# Designing a nanobody against a DUF6794 protein

The target was a DUF6794 domain-containing protein from Prevotellaceae, possibly represented here by just one domain.

Target sequence: MARCPKTAAEAFKRLDKRLSEGEKKAIRDAEDMVEFHFSLGLWIRNYWIHTGERENLESLLKDVGEPEFLIGDMASSAILDAYQKHLKE

Starting nanobody: QVQLVESGGGSVQAGGSLRLSCAASGSTSSIDAYGWFRQAPGKEREGVAALDKNDGSTYYANSVKGRFTVSLDNAKNTVYLQMNSLKPEDTALYYCAAVEVDEPVVSSKSAIKYWGQGTQVTVSA

The two are predicted to dock like this:
């Protein structure tokens, strides 16, 4: 069971390894992220956010620029939006 | 297995309201999220709203924020989409969807196991 990553770089590295090139393309090109909250966001919430690893989550959220997002739905949104930005670079 | 059945579609004038229902049956305890998607003629199916069954969080497409509300009646295993301030651009076949999350390999293409047959919403000017 994966522990919550402490940095955006580690989070993105894990997502890059987990997702296929087709899946990354879908996220990169999406005009709207709602469908990804339905599946990848659910995974992020279950394995990174709702695990009780508050220090790691706080560090990750600070690193993506959203340190006040401690609520699960806001936290996963912040991580997904940051990941989409990462895929566009 | 889970079955999803949508209802509540119909025709309304712009500015009107509709409420869609999605009755889930079968092994619904394994479902982690419900959602609404729509497909207009000649367009790709797009996400409209999502509800995380485990923590209650909701998510909306930018085009429907403030107008649409997704909710769940756990006792009835029924998901609703309240659609207010409807526009002609909302005209589409609306699908209910559900996902079980064990180890999702997520994309718009593959994570969703369960779909309803769809219910038509038509909004006239």
């Amino acid at each position: 069971m994966a522990r919550c990553p402490k940095t955006a770089a580690e989070a993105f590295k894990r997502l890059d390894k987990r997702l296929s090139e087709g899946e990354k393309k879908a996220i990169r090109d999406a005009e709207d992220m709602v469908e990804f909250h339905f599946s990848l966001g659910l995974w992020i919430r279950n394995y990174w956010i709702h695990t009780g690893e508050r220090e790691n989550l706080e560090s990750l959220l600070k690193d993506v620029g959203e340190p006040e997002f401690l609520i699960g739905d806001m936290a996963s949104s912040a991580i997904l939006d940051a990941y989409q930005k990462h895929l566009k670079e | 297995q889970v079955q999803l059945v949508e209802s509540g579609g119909g025709s309304v004038q712009a500015g009107g309201s509709l409420r869609l229902s999605c009755a889930a049956s079968g092994s619904t305890s394994s479902i982690d999220a419900y959602g609404w998607f729509r497909q207009a003629p000649g367009k790709e199916r797009e996400g409209v709203a999502a509800l995380d069954k485990n923590d209650g969080s909701t998510y909306y497409a930018n085009s429907v924020k403030g107008r649409f509300t997704v909710s769940l009646d756990n006792a009835k295993n029924t998901v609703y989409l309240q659609m207010n301030s409807l526009k002609p651009e909302d005209t589409a076949l609306y699908y209910c969807a559900a996902v079980e999350v064990d180890e999702p390999v997520v994309s718009s293409k593959s994570a969703i196991k369960y779909w309803g047959q769809g219910t038509q919403v038509t909004v006239s000017a």

The site was mostly helical. It combined nonpolar target residues, including Phe38, Leu42 and Trp43, with charged ones such as Glu35, Arg45 and Asp73. Residues are numbered sequentially along each chain, not by an antibody scheme.

All structures and binding changes here were computed predictions rather than experimental observations. Each step edited the baseline, meaning the best design up to that point.

## Step 1: S57D and I112L

With S57D in CDR2 and I112L in CDR3, the nanobody ranked far lower than the starting design. Its Ser57 had rested against target Asp73, and Ile112 against target Phe38. The variant could not be placed reliably. Repulsion between neighbouring aspartates was a plausible cause, but neither edit was tested alone.

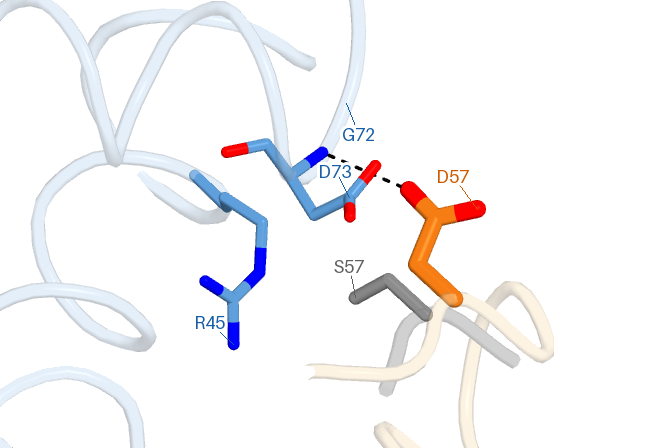
S57D near target Arg45 and Asp73, with the old side chain gray, the new one orange and target residues blue. Only one of the repeated predictions is pictured each time, with dashes for its possible hydrogen bonds; the text counts only contacts that most of the models share.

## Step 2: S107M and I112M

The predicted effect of S107M and I112M, both in CDR3, was negative. Ser107 had touched target Glu23, whereas Met107 found no lasting partner. Met112 still met target Phe38, but binder Ala33 and Val99 lost that ring, suggesting looser packing around it.

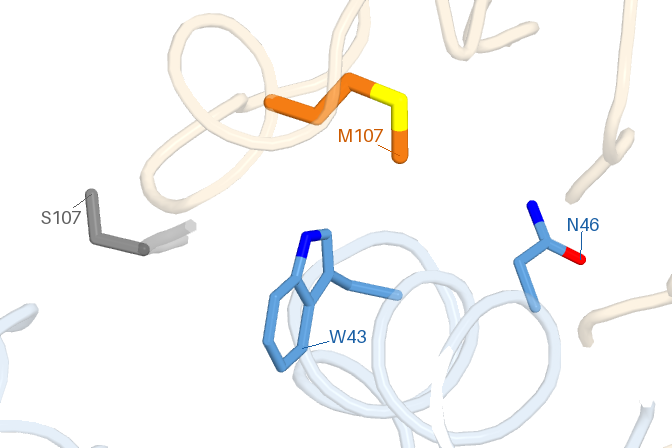
S107M with target Trp43 and Asn46, the old binder superimposed on the new pose.

## Step 3: Y59H

Y59H in CDR2 was predicted to weaken binding. Tyr59 had lain against target His37, Arg45 and Asp73, hydrogen bonding to Arg45 and Ser76. Histidine kept His37 and Asp73 and bonded to the latter, but lost both original hydrogen bonds. Its shorter side chain probably could not match the reach of the tyrosine hydroxyl.

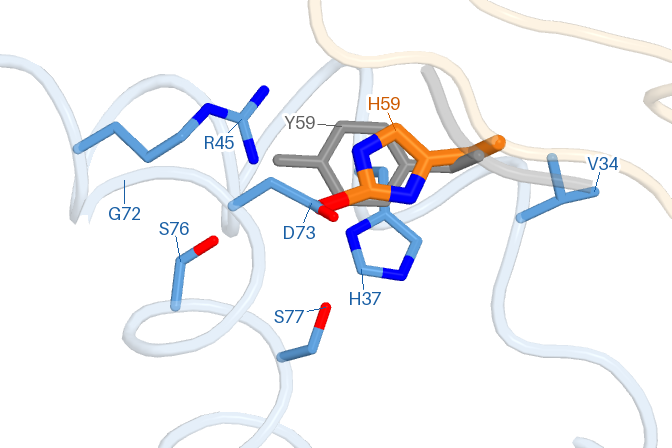
Y59H among target His37, Arg45, Asp73 and Ser76.

## Step 4: Y59A and V99I

Pairing Y59A with V99I in CDR3 gave a much poorer predicted binder. Ala59 touched target His37 and Phe38 but lacked the tyrosine's hydrogen bonds, and Ile99 only grazed target Phe38 and Leu42. The nanobody shifted, and its new contacts, including a salt bridge from Glu103 to target Arg18, apparently did not compensate.

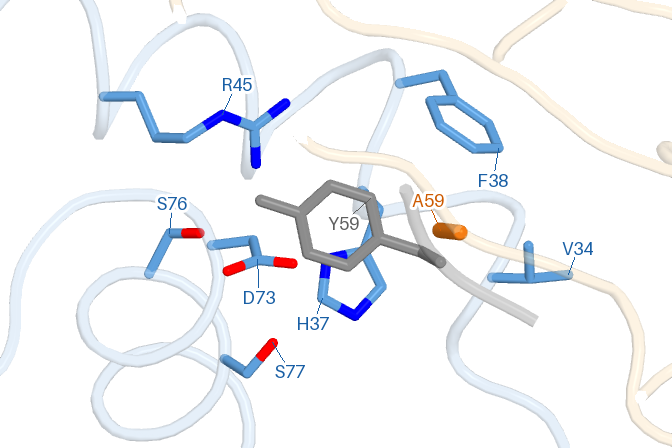
Y59A with target His37, Phe38 and Arg45.

## Step 5: E103V and S108A

The CDR3 edits E103V and S108A were predicted to strengthen binding, and both entered the baseline. Glu103 had lacked a stable partner, while Val103 brushed target Trp43. Ala108 stayed against target Glu35, giving up serine's hydrogen bond to it and a contact with target Phe36.

Elsewhere, hydrogen bonds formed from the binder's Gly47 backbone to target Glu35 and from Tyr59 to the target's Asp73 backbone, although binder Asp55 lost its salt bridge to Arg45. The gain may have reflected this wider adjustment and could not be assigned to either edit.

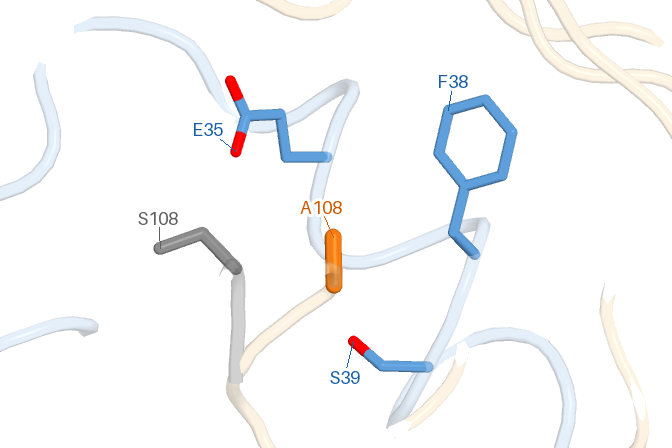
S108A near target Glu35, Phe38 and Ser39, the old binder overlaid on the new pose.

## Step 6: Y59R and S107V

Y59R with S107V ranked far below the new baseline. Ser107 had only skimmed target Ser39, while Tyr59 had bonded to target Arg45, Ser76 and Asp73. No trustworthy complex emerged, so harm from losing those bonds and putting a positive charge near Arg45 remained an inference.

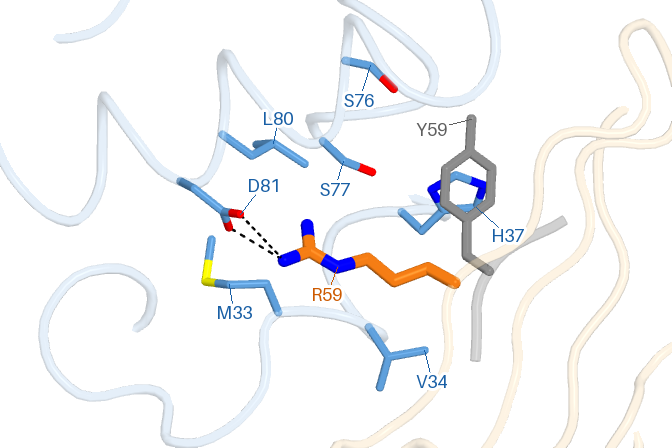
Y59R with target Val34, His37 and Ser76.

## Step 7: D102E and S107F

Carrying D102E and S107F in CDR3, the nanobody was predicted to bind more tightly, and both edits were kept. Residue 102 lightly touched target Trp43 and Tyr47 before and after. Phe107 replaced serine's marginal contact with packing against target Glu23 and Ala26, and binder Val106 gained target Leu40. The broad ring may have covered that helix better, though its contribution was not isolated.

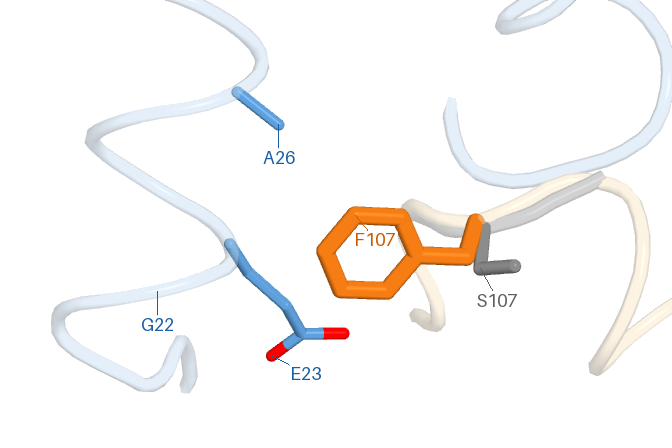
S107F beside target Gly22, Glu23 and Ala26.

## Step 8: N54Q and Y59E

N54Q and Y59E in CDR2 had a strongly negative predicted effect. Gln54 reached target His50, where Asn54 had just grazed target Asn46. Glu59 lay against target Val34 and His37 with none of the tyrosine's hydrogen bonds. A carboxylate probably substituted poorly for the ring, especially near target Asp73, but either edit could have contributed.

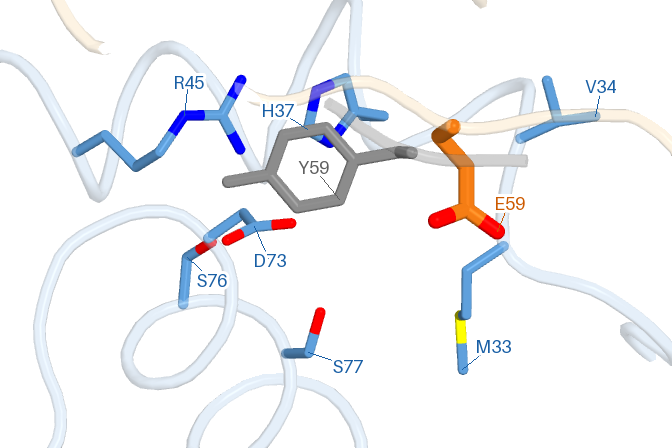
Y59E among target Val34, His37, Arg45 and Asp73.

## Step 9: D52H and Y59D

The CDR2 pair D52H and Y59D was predicted to weaken binding greatly. Both original residues had held target Arg45, Asp52 by a salt bridge and Tyr59 by a hydrogen bond. Replacing both partners might explain why the variant had no dependable binding geometry.

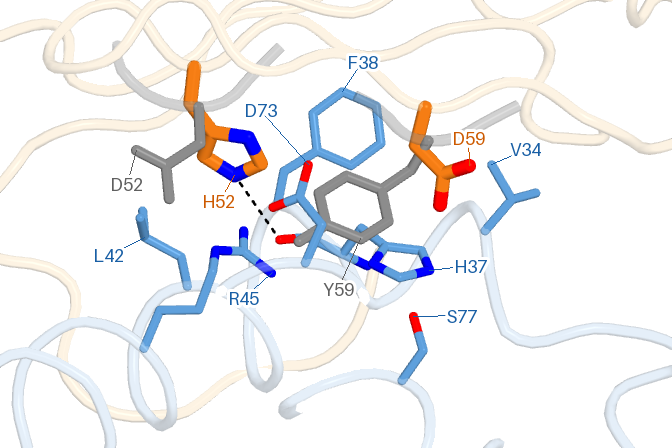
Y59D and D52H with target His37, Leu42, Arg45 and Asp73.

## Step 10: N54Y

On its own, N54Y ranked far lower. This CDR2 position traded a faint contact with target Asn46 for packing on target His50, and binder Tyr59 lost its bond to the Asp73 backbone. These modest changes did not explain so large a drop.

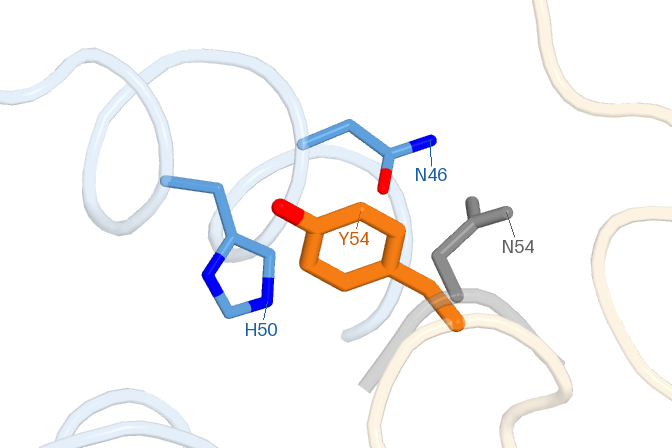
N54Y near target Asn46 and His50.

## Step 11: D52W and V101I

D52W, together with V101I in CDR3, made a far poorer predicted binder. Asp52 had paired with target Arg45, and Val101 had nestled against target Leu42 and Trp43. The new arrangement was too uncertain to read. Tryptophan removed a complementary charge and both edits added bulk, either of which could have hurt.

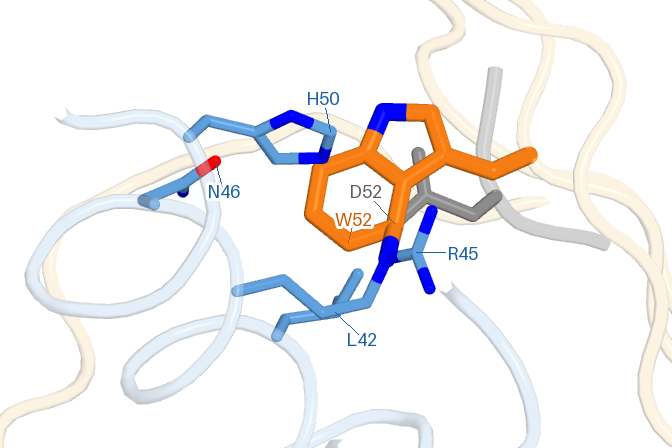
D52W with target Leu42, Arg45, Asn46 and His50.

## Step 12: F107R and A111I

After F107R and A111I in CDR3, the design was predicted to bind more weakly. Phenylalanine's packing on target Glu23 and Ala26 gave way to glancing arginine contacts with Ala26, Glu35 and Ser39. Residue 111 met target Ser39 in both forms, so lost ring packing seemed the likelier cause, though this was unproven.

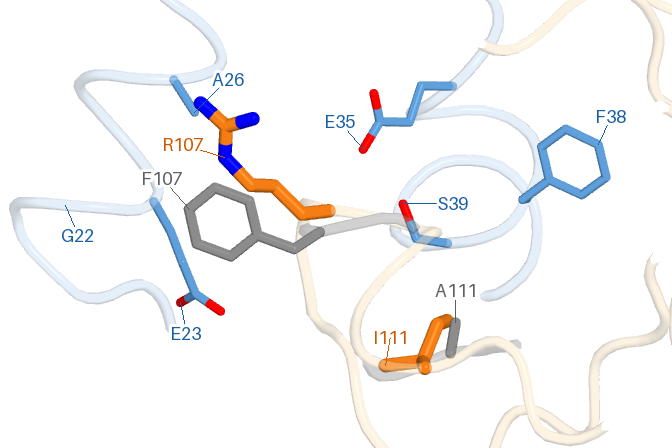
F107R and A111I with target Glu23, Ala26, Glu35 and Ser39.

## Step 13: Y59W

The predicted effect of Y59W was strongly negative. Trp59 leaned on target Phe38 and made none of the tyrosine's contacts. In the binder framework, Phe37 lost target Glu35 and Phe38, and Gly47 lost its bond to Glu35. An aromatic ring was apparently not enough: size and the hydroxyl seemed to matter too.

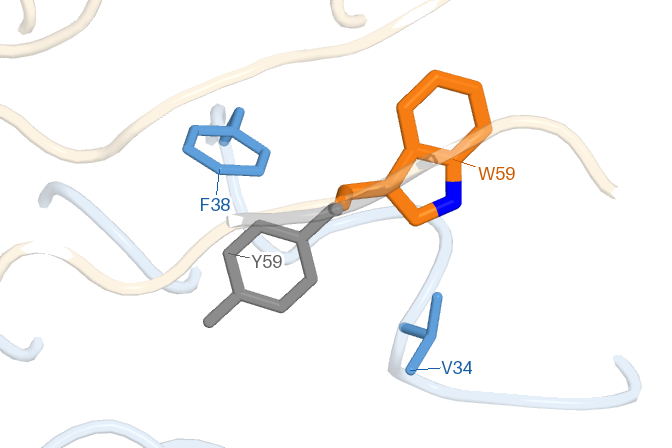
Y59W with target Val34 and Phe38, the old binder superimposed on the new pose.

## Step 14: G35Y and N54Q

G35Y in CDR1, combined with N54Q, ranked far below the baseline. Gly35 and Asn54 had made only faint contact with target Phe38 and Asn46, respectively. The variant had no convincing placement. A tyrosine may have crowded Phe38, but the edit at 54 could not be cleared.

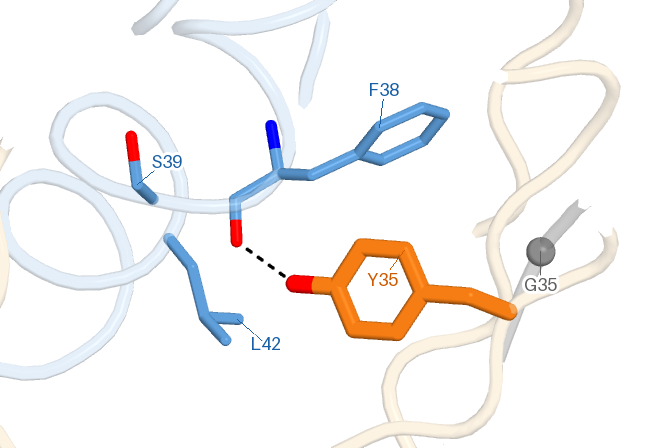
G35Y near target Phe38, Ser39 and Leu42.

## Step 15: G35V and V103E

G35V and the reversion V103E were predicted to weaken binding. Val35 pressed on target Phe38 more fully than glycine had, while residue 103 still only brushed target Trp43. Binder Asp55 regained its salt bridge to Arg45, but binder Ala33, Phe37 and Tyr59 each lost an interaction. Added bulk may have displaced these neighbours, although the restored charge could also have mattered.

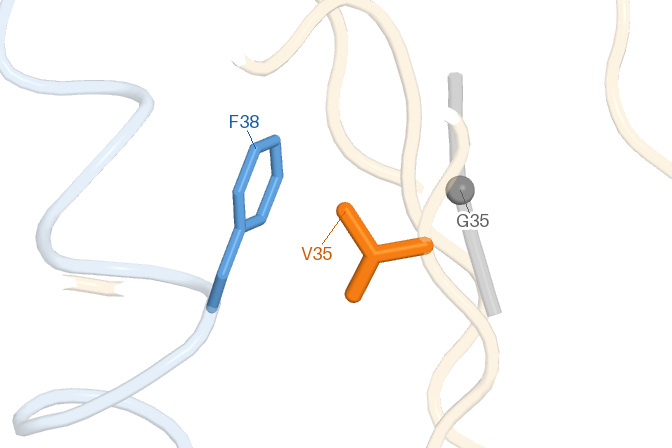
G35V beside target Phe38.

## Step 16: A33L

A33L in CDR1 produced a better predicted binder and became the baseline. Alanine had contacted target Leu42, and leucine reached both Leu42 and Phe38. It probably filled space between these nonpolar side chains, outweighing the loss of binder Tyr59's bond to the Asp73 backbone.

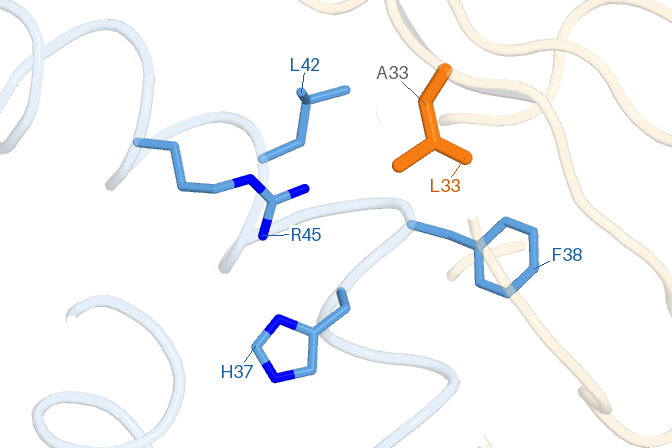
A33L among target His37, Phe38, Leu42 and Arg45.

## Step 17: V99K and P104Y

With V99K and P104Y in CDR3, the nanobody was predicted to bind far more weakly. Val99 had covered target Phe38 and Leu42, and Pro104 had sat against target Arg18 and Trp43. No reliable pose remained. Burying a charge and replacing a loop-stiffening proline were both plausible costs.

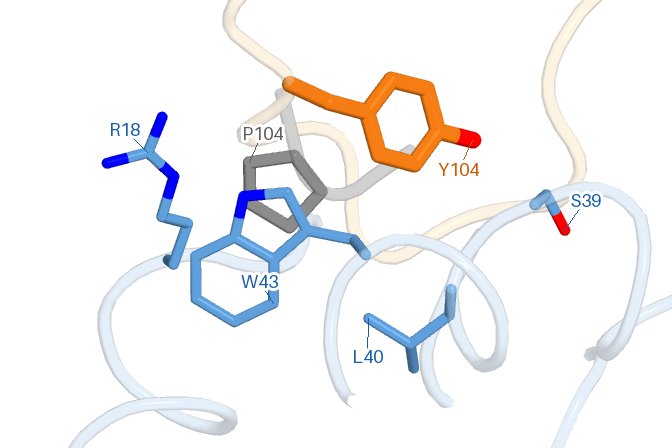
P104Y near target Arg18 and Trp43, the variant overlaid on the earlier design's pose.

## Step 18: D55A and S57K

The CDR2 edits D55A and S57K ranked far lower. Ala55 lost aspartate's hydrogen bond and packing with target His50. Lys57 met target Asp73 more fully than serine had, but without a salt bridge, and binder Tyr59 lost its bond to Ser76. The missing hydrogen bonds probably outweighed the added contact.

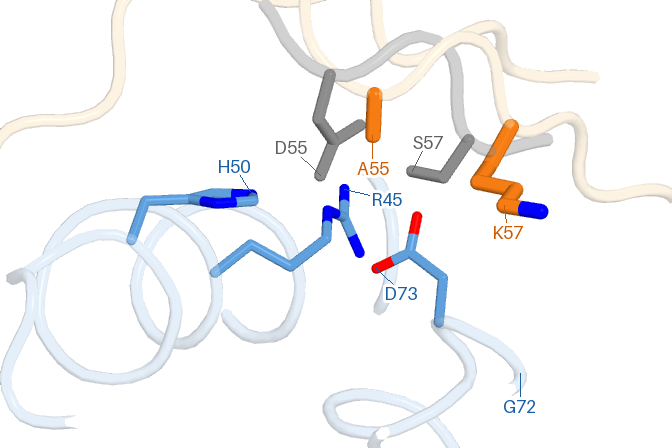
S57K and D55A with target Arg45, His50 and Asp73.

## Step 19: L33Y

L33Y in CDR1 had a large negative predicted effect. Leu33 had fitted against target Phe38 and Leu42, whereas the tyrosine variant could not be positioned with confidence. Since leucine had improved on alanine, the space seemed to suit a medium aliphatic side chain but not a long ring with a polar tip.

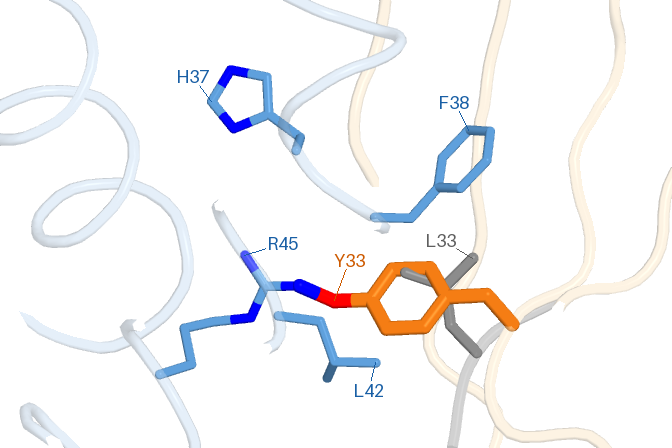
L33Y with target His37, Phe38, Leu42 and Arg45.

## What this target wants from a binder

The best design came from step 16 and carried A33L, D102E, E103V, S107F and S108A. It ranked far higher than the start, and its interface was predicted with confidence.

Final sequence: QVQLVESGGGSVQAGGSLRLSCAASGSTSSIDLYGWFRQAPGKEREGVAALDKNDGSTYYANSVKGRFTVSLDNAKNTVYLQMNSLKPEDTALYYCAAVEVEVPVVFAKSAIKYWGQGTQVTVSA

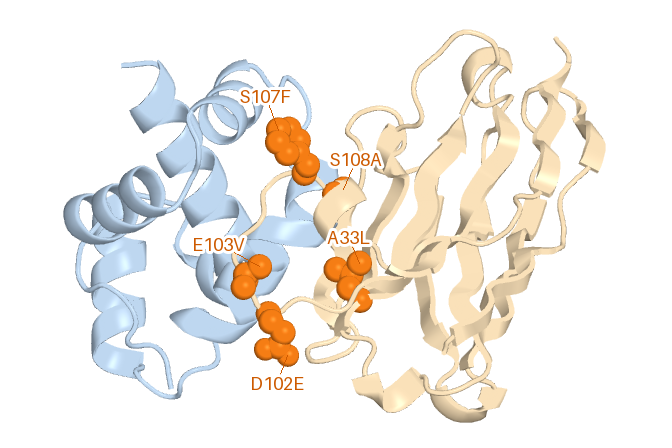
The final complex, with the target pale blue, the binder pale orange and side chains that differ from the start as orange spheres.

The predictions favored a fitted nonpolar surface around target Phe38 and Leu42, supplied by binder Leu33, Phe37, Ala50, Val99, Ala108 and Ile112. Leucine at 33 was the only gain traced to a single edit. In CDR3, they also favored designs with Pro104 against target Arg18 and Trp43, Val106 against target Leu19, Ile27 and Phe36, and Phe107 across target Glu23 and Ala26.

In CDR2, the preferred chemistry was polar: Tyr59 hydrogen bonding to target Arg45 and Ser76, Asp52 pairing with Arg45, and Asp55 bonding to target His50. Every design that replaced Tyr59 ranked lower, even with another aromatic residue.

The predictions argued directly against tyrosine at binder positions 33 and 54. Less directly, through paired edits, they discouraged bulk at 35, charge at 57 or 99, and removal of the aspartates at 52 and 55.